Student: The target is a bacterial ASCH domain-containing protein, with this sequence: MDHGPDAMIALSIRQPYIELILRGIKKIEYRTRPTRRRERVYLYASTILADDPQSWAHLGLDPDELTRGRLVGTVEIVDCTGAPGDYQWRLARPERLAQPIRPLKRPQPMFFYPF

The starting nanobody is: QVQLVESGGSLVQPGGSLRLSCAASGRTFSIDVMGWFRQAPGKEREFVAAIISLDGIINYADSAKGRFTLSRDNTKNTVYLQMNSLKPDDTAVYYCAAIDFNSKSSSGGPLVYWGQGTQVTVSS

Backbone model:
Amino acid sequence: MDHGPDAMIALSIRQPYIELILRGIKKIEYRTRPTRRRERVYLYASTILADDPQSWAHLGLDPDELTRGRLVGTVEIVDCTGAPGDYQWRLARPERLAQPIRPLKRPQPMFFYPF
Amino acid sequence: QVQLVESGGSLVQPGGSLRLSCAASGRTFSIDVMGWFRQAPGKEREFVAAIISLDGIINYADSAKGRFTLSRDNTKNTVYLQMNSLKPDDTAVYYCAAIDFNSKSSSGGPLVYWGQGTQVTVSS
């Protein structure tokens, strides 16, 4: 799949973790693989909720009110530390989109180009 | 690791007041949310109130709004639950909880720490 140099990639994450990123609460994304990306990425809210969403009540979040299946914001990947199987992707400067955007291409579990 | 110690639970009459406290110790810098849950006999544990460390925003369950006030001390390691106008339905074990969203639990979710619980009984 070819894409232009200006294309912004999306990172797929389950709710409520994207909302926590947008609020600045969650700053570390755990992954089994490293990334060399040091760039701003879209945040794509997966259609699959994180396990045990009822435990979110302490955040004042209603699972039925959280946006899913859309690009909802952007964030910058600023560092990656860790070891094989256990990497910490450090995120900074989250920005909420004024309106959620439907991706034009099929979402993937980790990275994908939405347009 | 984080340890939580609750105190202040007691027997009170309807309409009375209590103040619960929860002191956190250990690696408290990692706590993103701190608050209270309760469990009445025969019922599921339910959310009462919590404070988000980053911005100090406090969320209350509907059953707590207007009667309960959550606050924290200057160190941000102790939270208090002021409970006013207590009703028999408020009878429960009250548990302090602390949540770390920037560490990974064995189940892949956030790390949640629980206190031992403190009994609140409201009866005439």

Tutor: Every structure and outcome here comes from prediction, and nothing has been measured.

Student: Numbering each chain sequentially, what does F29G do in the binder's CDR1?

Tutor: It is predicted to be helpful. Neither Phe29 nor the glycine makes lasting contact with the target, so the contacts don't explain the gain. Glycine may let the loop settle differently. This mutant becomes the parent sequence.

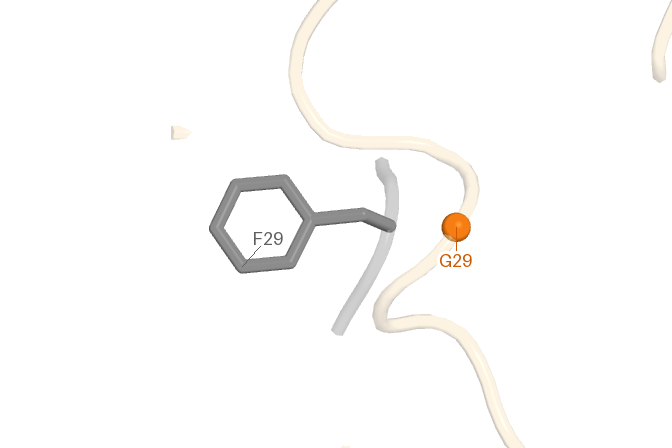
F29G has no target residue near enough to draw; close-ups show old side chains in gray, new ones in orange and target residues in blue. These views use one predicted model apiece and draw its polar contacts as dashes; a bond that most other predictions lack is treated as absent in the text.

Student: What about K104L in CDR3?

Tutor: That is predicted to be very harmful. Lys104 lies against the target's Tyr30 and forms a salt bridge with its Asp86. With leucine, no reliable binding arrangement emerges. Losing lysine's reach and positive charge may be the cause.

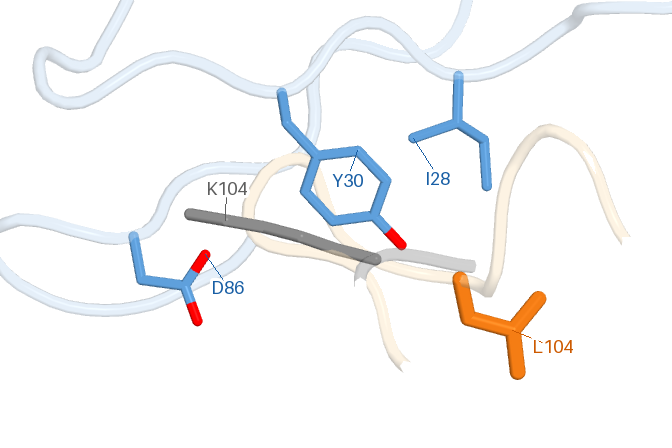
K104L, laid onto the parent's pose, with target Ile28, Tyr30 and Asp86.

Student: And I52R and L54T in CDR2, with I99L and N102I in CDR3?

Tutor: Together they are predicted to be very harmful, and the binder cannot be placed with confidence. In the parent, Ile52 touches target Ile25 and Leu59, Leu54 touches Gly24, and Ile99 touches His58. The binder's Asn102 hydrogen-bonds to the target backbone at Ile25, Lys27 and Ile28. Isoleucine's side chain cannot do that, though any of the edits could contribute.

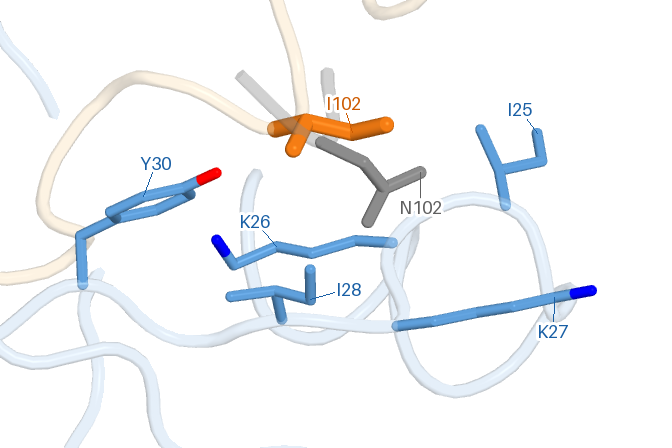
N102I beside target Ile25, Lys26, Lys27, Ile28 and Tyr30.

Student: How does V33T, L54F, N59Y and N102D fare?

Tutor: The set is predicted to be strongly harmful, leaving the pose uncertain. The parent's Val33, in CDR1, rests on target His58, and its Asn59, in CDR2, hydrogen-bonds to that residue's backbone. Aspartate at 102 keeps asparagine's shape but cannot donate side-chain hydrogen bonds. That is a plausible cost, although it isn't isolated here.

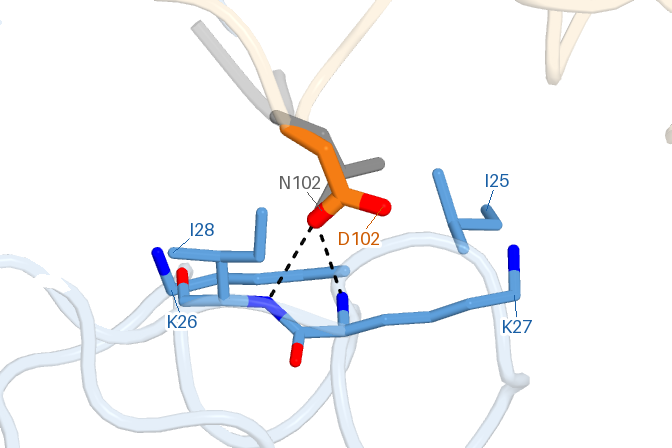
N102D beside target Ile25, Lys26, Lys27 and Ile28.

Student: Suppose the edits are V33I, L54Y, N59R and K104H.

Tutor: They are predicted to be very harmful. The binder shifts: Ile33 meets target Leu59 instead of His58, and Tyr54 meets Ile25 instead of Gly24. Arg59 still touches target Gly60 but loses the bond to His58. His104 trades the Tyr30 and Asp86 contacts for a backbone hydrogen bond with Tyr17. The binder's Phe47 and Ala50 also leave target Ala57 and His58, and new contacts elsewhere apparently don't compensate.

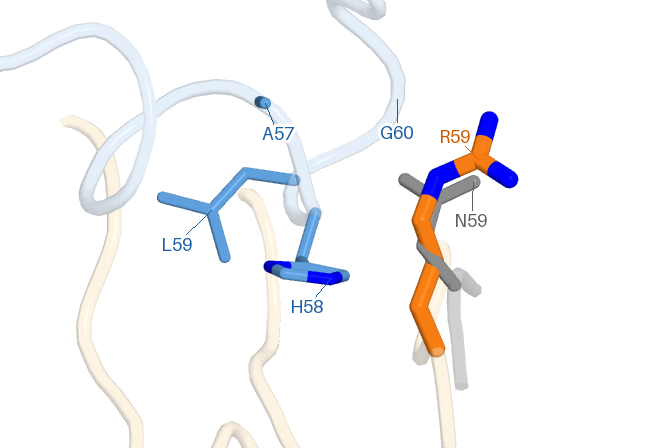
N59R with target Ala57, His58, Leu59 and Gly60.

Student: What happens with N102W and K104F?

Tutor: The pair is predicted to be severely harmful, with no dependable model of the complex. Bulky aromatics replace both Asn102's backbone-binding amide and the lysine that pairs with target Asp86. Added hydrophobic surface seems a poor substitute for those polar interactions.

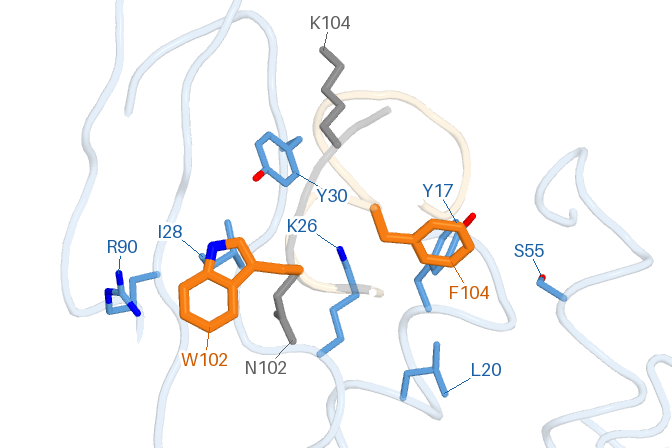
N102W and K104F, laid onto the parent's pose, near target Tyr17, Lys26, Ile28 and Tyr30.

Student: And V33I, I52P, F101L and S103N?

Tutor: This mutant is predicted to be very harmful, and its placement is unresolved. The parent's Phe101, in CDR3, sits among target Tyr17, Leu20, Ile25, Ser55 and Leu59, while Ser103 only grazes Tyr30. Leucine may fill that largely hydrophobic patch less well, and proline could distort CDR2, but the effects can't be separated.

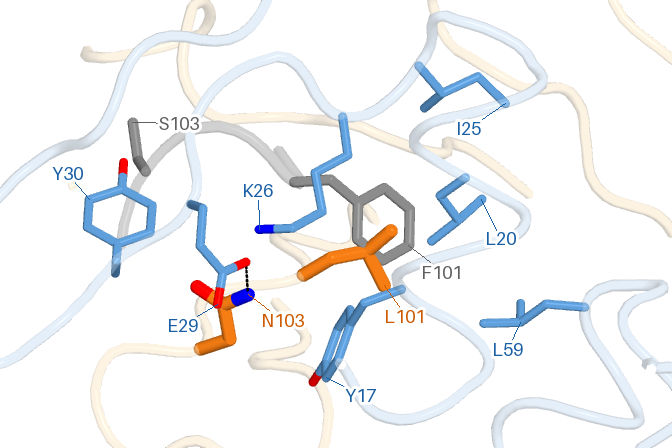
F101L and S103N with target Tyr17, Leu20, Ile25, Tyr30 and Leu59.

Student: What about A50S, L54M, F101W and P110K?

Tutor: These are predicted to be highly harmful, giving no trustworthy pose. In the parent, Ala50 at the start of CDR2 lies against target His58, and Pro110 in CDR3 skims Tyr17 and Asp52. Tryptophan might be too large for Phe101's place, though the other edits could equally be responsible.

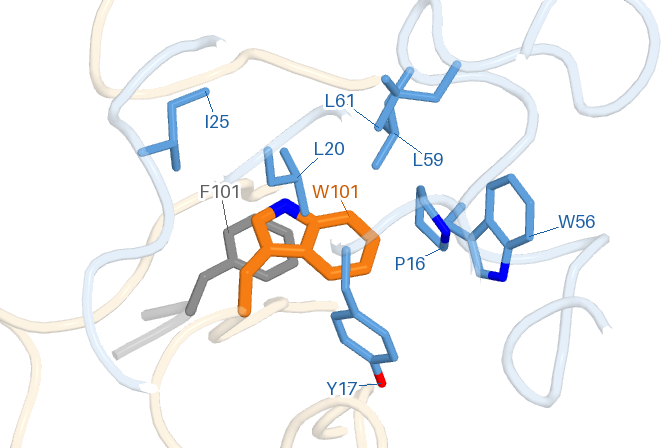
F101W among target Tyr17, Leu20, Ile25, Trp56 and Leu59.

Student: How about L54F, F101I, N102R and P110Y?

Tutor: The combination is predicted to be very harmful, and the binder finds no clear position. It removes both the ring that packs near target Leu20 and the neighbouring amide that bonds to the backbone. Arginine can donate hydrogen bonds, but it is long and would put a positive charge near target Lys26 and Lys27. No single edit can be blamed.

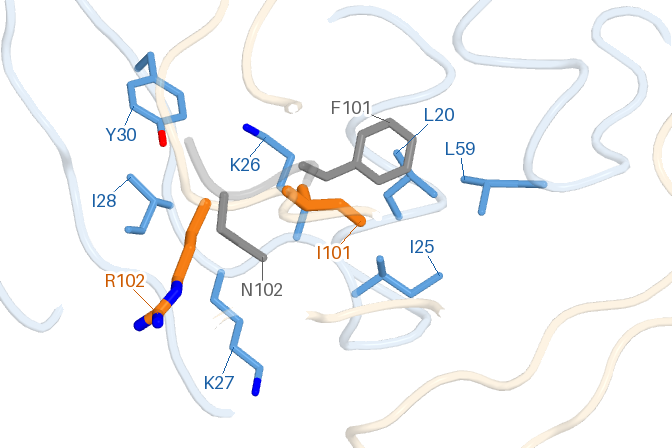
F101I and N102R with target Leu20, Ile25, Lys26, Lys27, Ile28 and Leu59.

Student: What does N102Q do alone?

Tutor: It is predicted to be very harmful. Glutamine still bonds to the backbone of target Ile25 and Lys27 and touches Lys26, but the bonds to Ile28 and Tyr30 disappear. The binder shifts, pulling its Val33 and Ala50 off target His58 and its Phe47 off Ala57. The amide is the same, so one extra methylene appears enough to upset the fit.

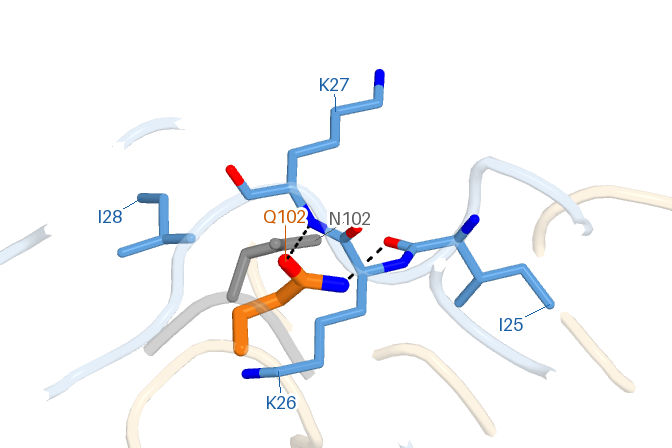
N102Q beside target Ile25, Lys26, Lys27 and Ile28.

Student: And F101Y with V112T, both in CDR3?

Tutor: That pair is predicted to be helpful. Tyr101 keeps the packing against target Tyr17, Leu20, Ile25 and Leu59 and adds a hydrogen bond to His58, although the Ser55 contact goes and binder Val33 loosens from His58. Position 112 has no regular target contact either way. The new hydroxyl is an attractive explanation, but it isn't tested alone. Both edits enter the parent sequence.

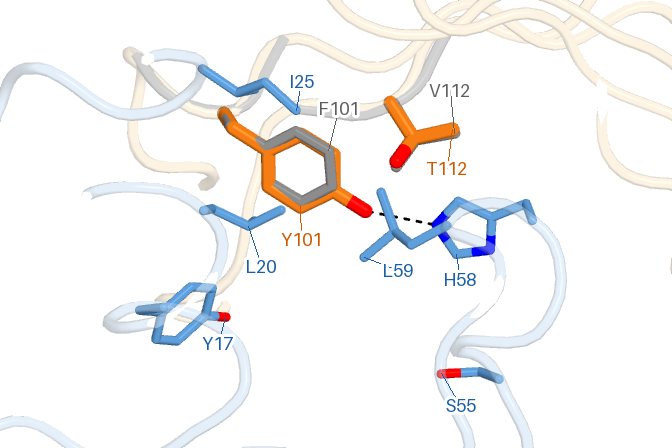
F101Y and V112T, with target Tyr17, Leu20, Ile25, Ser55, His58 and Leu59.

Student: What comes of I52N and L54E?

Tutor: They are predicted to be strongly harmful. Glu54 gives up target Gly24 for a salt bridge with Lys27, while Asn52 keeps Ile25 but loses Leu59. The binder's Ala50 contact and Asn59 hydrogen bond with target His58 also vanish. A new charge pair apparently cannot make up for the disturbed packing.

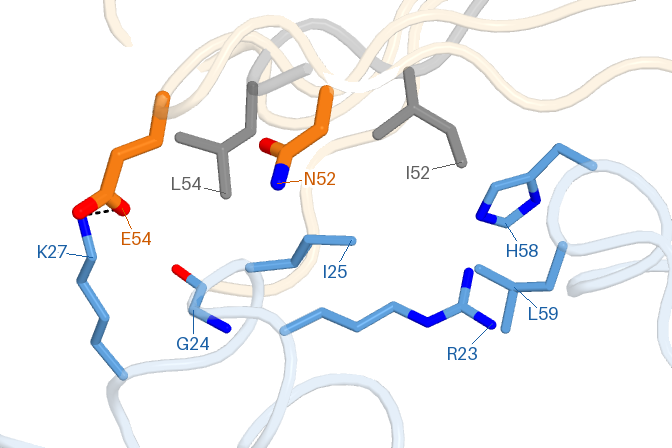
I52N and L54E with target Gly24, Ile25, Lys27, His58 and Leu59.

Student: What about D100N, S103V, K104P and L111P, all in CDR3?

Tutor: This set is predicted to be very harmful. Val103 gains packing on target Tyr17 and a backbone bond with Lys26, and binder Ser105 picks up Tyr17 and Glu29. Pro104 still touches Tyr30 but cannot pair with Asp86. Positions 100 and 111 stay clear of the target. The missing charge or the prolines' backbone constraints may outweigh the gains.

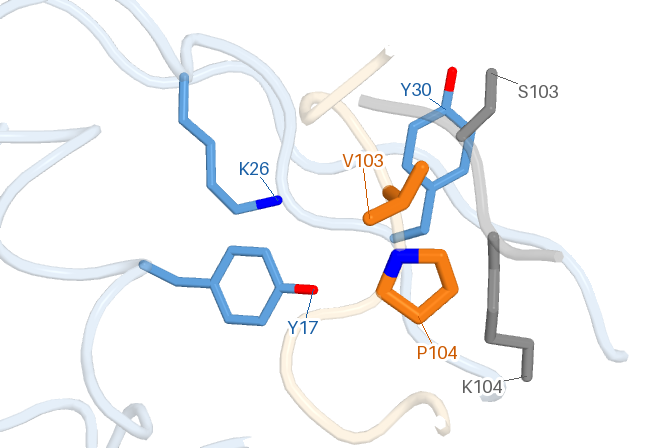
K104P and S103V, with the parent laid onto the new pose, near target Tyr17, Lys26 and Tyr30.

Student: And V33Q with I99N?

Tutor: The pair is predicted to be highly harmful. Both new amides touch and hydrogen-bond to target His58, Gln33 through that residue's backbone. Meanwhile, binder Tyr101 loses its own bond to His58 and its contact with Tyr17, and Asn59 stops packing on His58. The new polar groups may compete with a better arrangement than the one they supply.

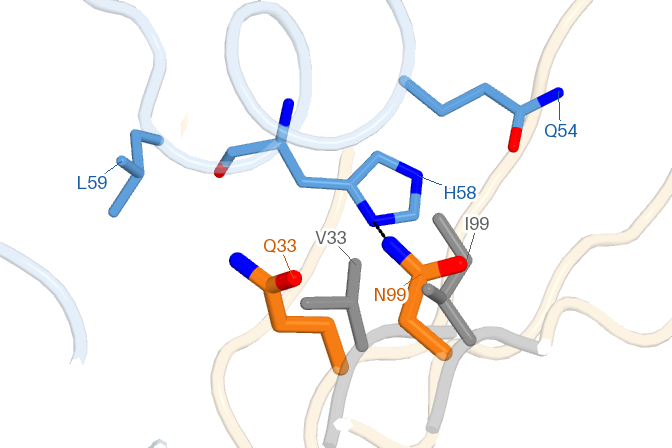
V33Q and I99N with target Gln54, His58 and Leu59.

Student: How do S103V and P110G fare?

Tutor: They are predicted to be very harmful. Val103 only brushes target Tyr30, as serine does, and Gly110 loses proline's faint contact with Tyr17. The binder's Ile52 also leaves target Ile25, and its Tyr101 leaves Tyr17. Perhaps proline helps hold CDR3 in shape, but valine could be at fault too.

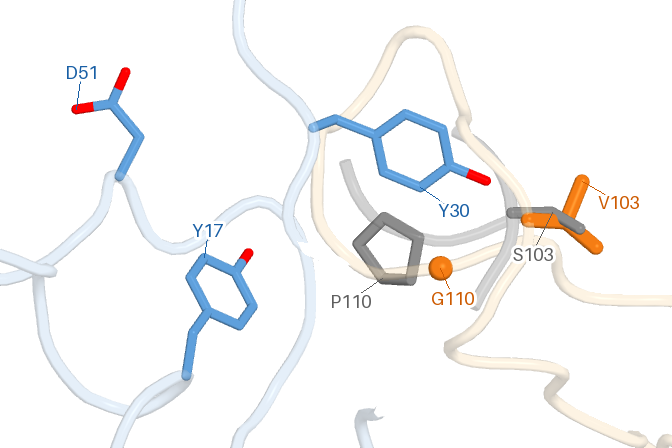
P110G and S103V with target Tyr17, Tyr30 and Asp51.

Student: What about D32S in CDR1, with S105G, S106P and L111T in CDR3?

Tutor: These are predicted to be helpful. Ser32 touches target Ile25 more lightly than aspartate does, the edited CDR3 positions have no persistent target contact, and binder Val33 regains its packing on His58. The contacts say little about why, so the benefit may lie in loop shape. All four are carried into the parent sequence.

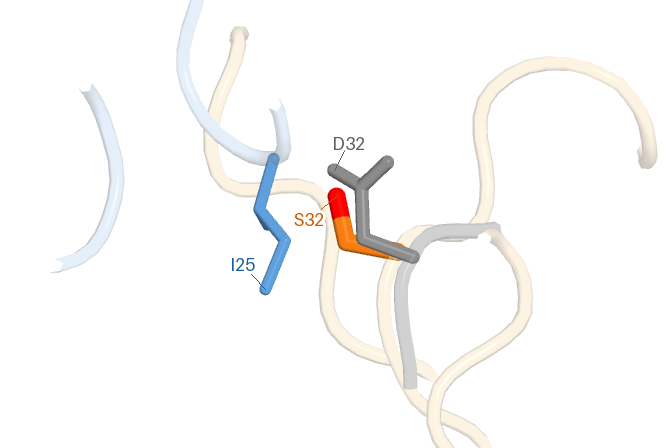
D32S beside target Ile25.

Student: What does V33N do?

Tutor: It is predicted to be harmful. Asn33 still rests on target His58, but binder Tyr101 switches its hydrogen bond from His58 to Ser55. Although Pro110 gains packing on target Tyr17, Ile52 loses Ile25 and Leu54 loses Gly24. A small nonpolar side chain at 33 seems to support its neighbours better.

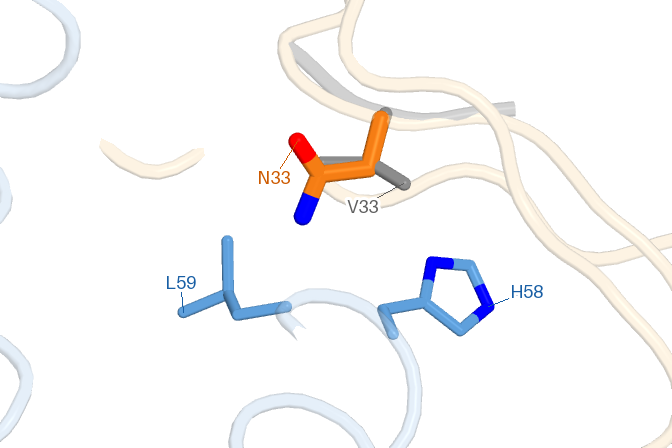
V33N with target His58 and Leu59.

Student: And Y101H with S103P?

Tutor: Together they are predicted to be severely harmful. His101 keeps the bond to target His58 and packs on Leu20, Ile25 and Leu59, but misses Tyr17. Pro103 only skims Tyr30, while binder Asn102 loses its backbone bond to Tyr30 and Leu54 leaves Ile25. Either the smaller, more polar ring or a proline-constrained backbone could explain it.

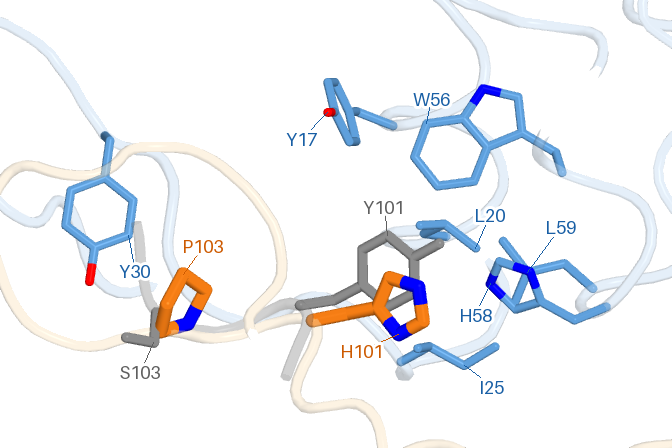
Y101H and S103P with target Tyr17, Leu20, Ile25, Tyr30, His58 and Leu59.

Student: What happens with N102G?

Tutor: It is predicted to be very harmful. Glycine keeps the main-chain bond to target Tyr30, but the bonds to Ile25, Lys27 and Ile28 go, along with the packing on Lys26 and Ile28. Binder Leu54 also slips off Ile25. Together with glutamine's result, this suggests the site needs both asparagine's amide and its length.

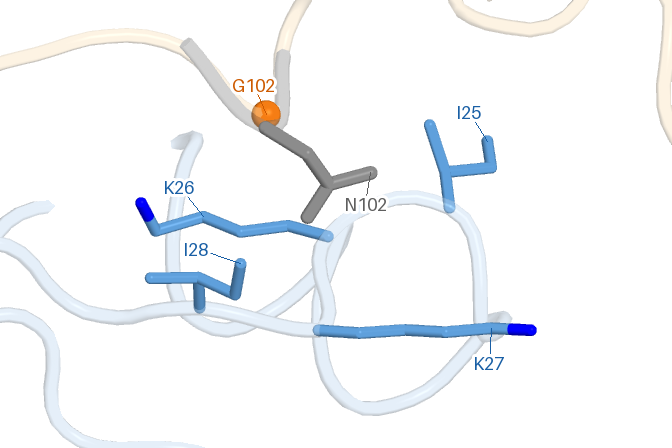
N102G beside target Ile25, Lys26, Lys27 and Ile28.

Student: Which design comes out best?

Tutor: The one carrying F29G, D32S, F101Y, S105G, S106P, L111T and V112T. It is predicted to be a large improvement on the start, with a confidently modelled interface. Its sequence is: QVQLVESGGSLVQPGGSLRLSCAASGRTGSISVMGWFRQAPGKEREFVAAIISLDGIINYADSAKGRFTLSRDNTKNTVYLQMNSLKPDDTAVYYCAAIDYNSKGPSGGPTTYWGQGTQVTVSS

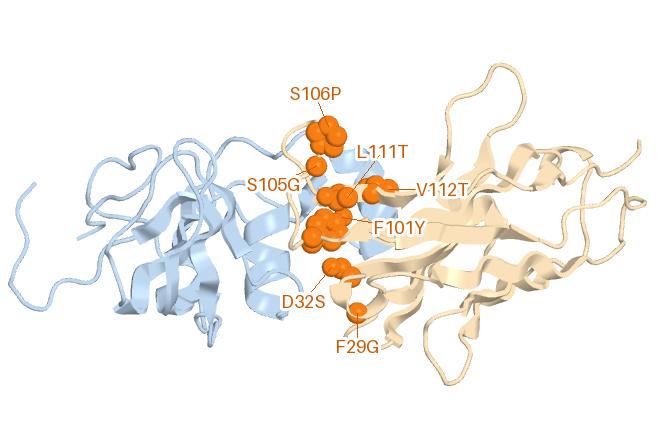
The final complex, with the target in pale blue, the binder in pale orange and side chains that differ from the start as orange spheres.

Student: So what does this target want from a binder?

Tutor: The predictions favor a CDR3 with asparagine at 102, bonding to the target backbone at Ile25, Lys27 and Ile28. At 101 they favor a six-membered aromatic ring against target Tyr17, Leu20, Ile25 and Leu59, with tyrosine also reaching His58. They favor lysine at 104 against Tyr30, although its salt bridge with Asp86 is not a steady feature of the final model.

Around target His58, they favor keeping the binder's nonpolar Val33, Ala50, Ile99 and framework Phe47, plus Asn59 for its bond to the backbone. Hydrophobic Ile52 and Leu54 cover target Gly24, Ile25 and Leu59. Much of that support comes from combined edits, so individual preferences are less certain.

They argue against replacing Asn102, removing Lys104's charge, or putting polar side chains in place of the nonpolar ones around His58 and Ile25, even when a new bond forms. Apart from F101Y, the retained edits lie at the edge of the interface or outside it, so the predictions favor preserving this core and varying the loops around it.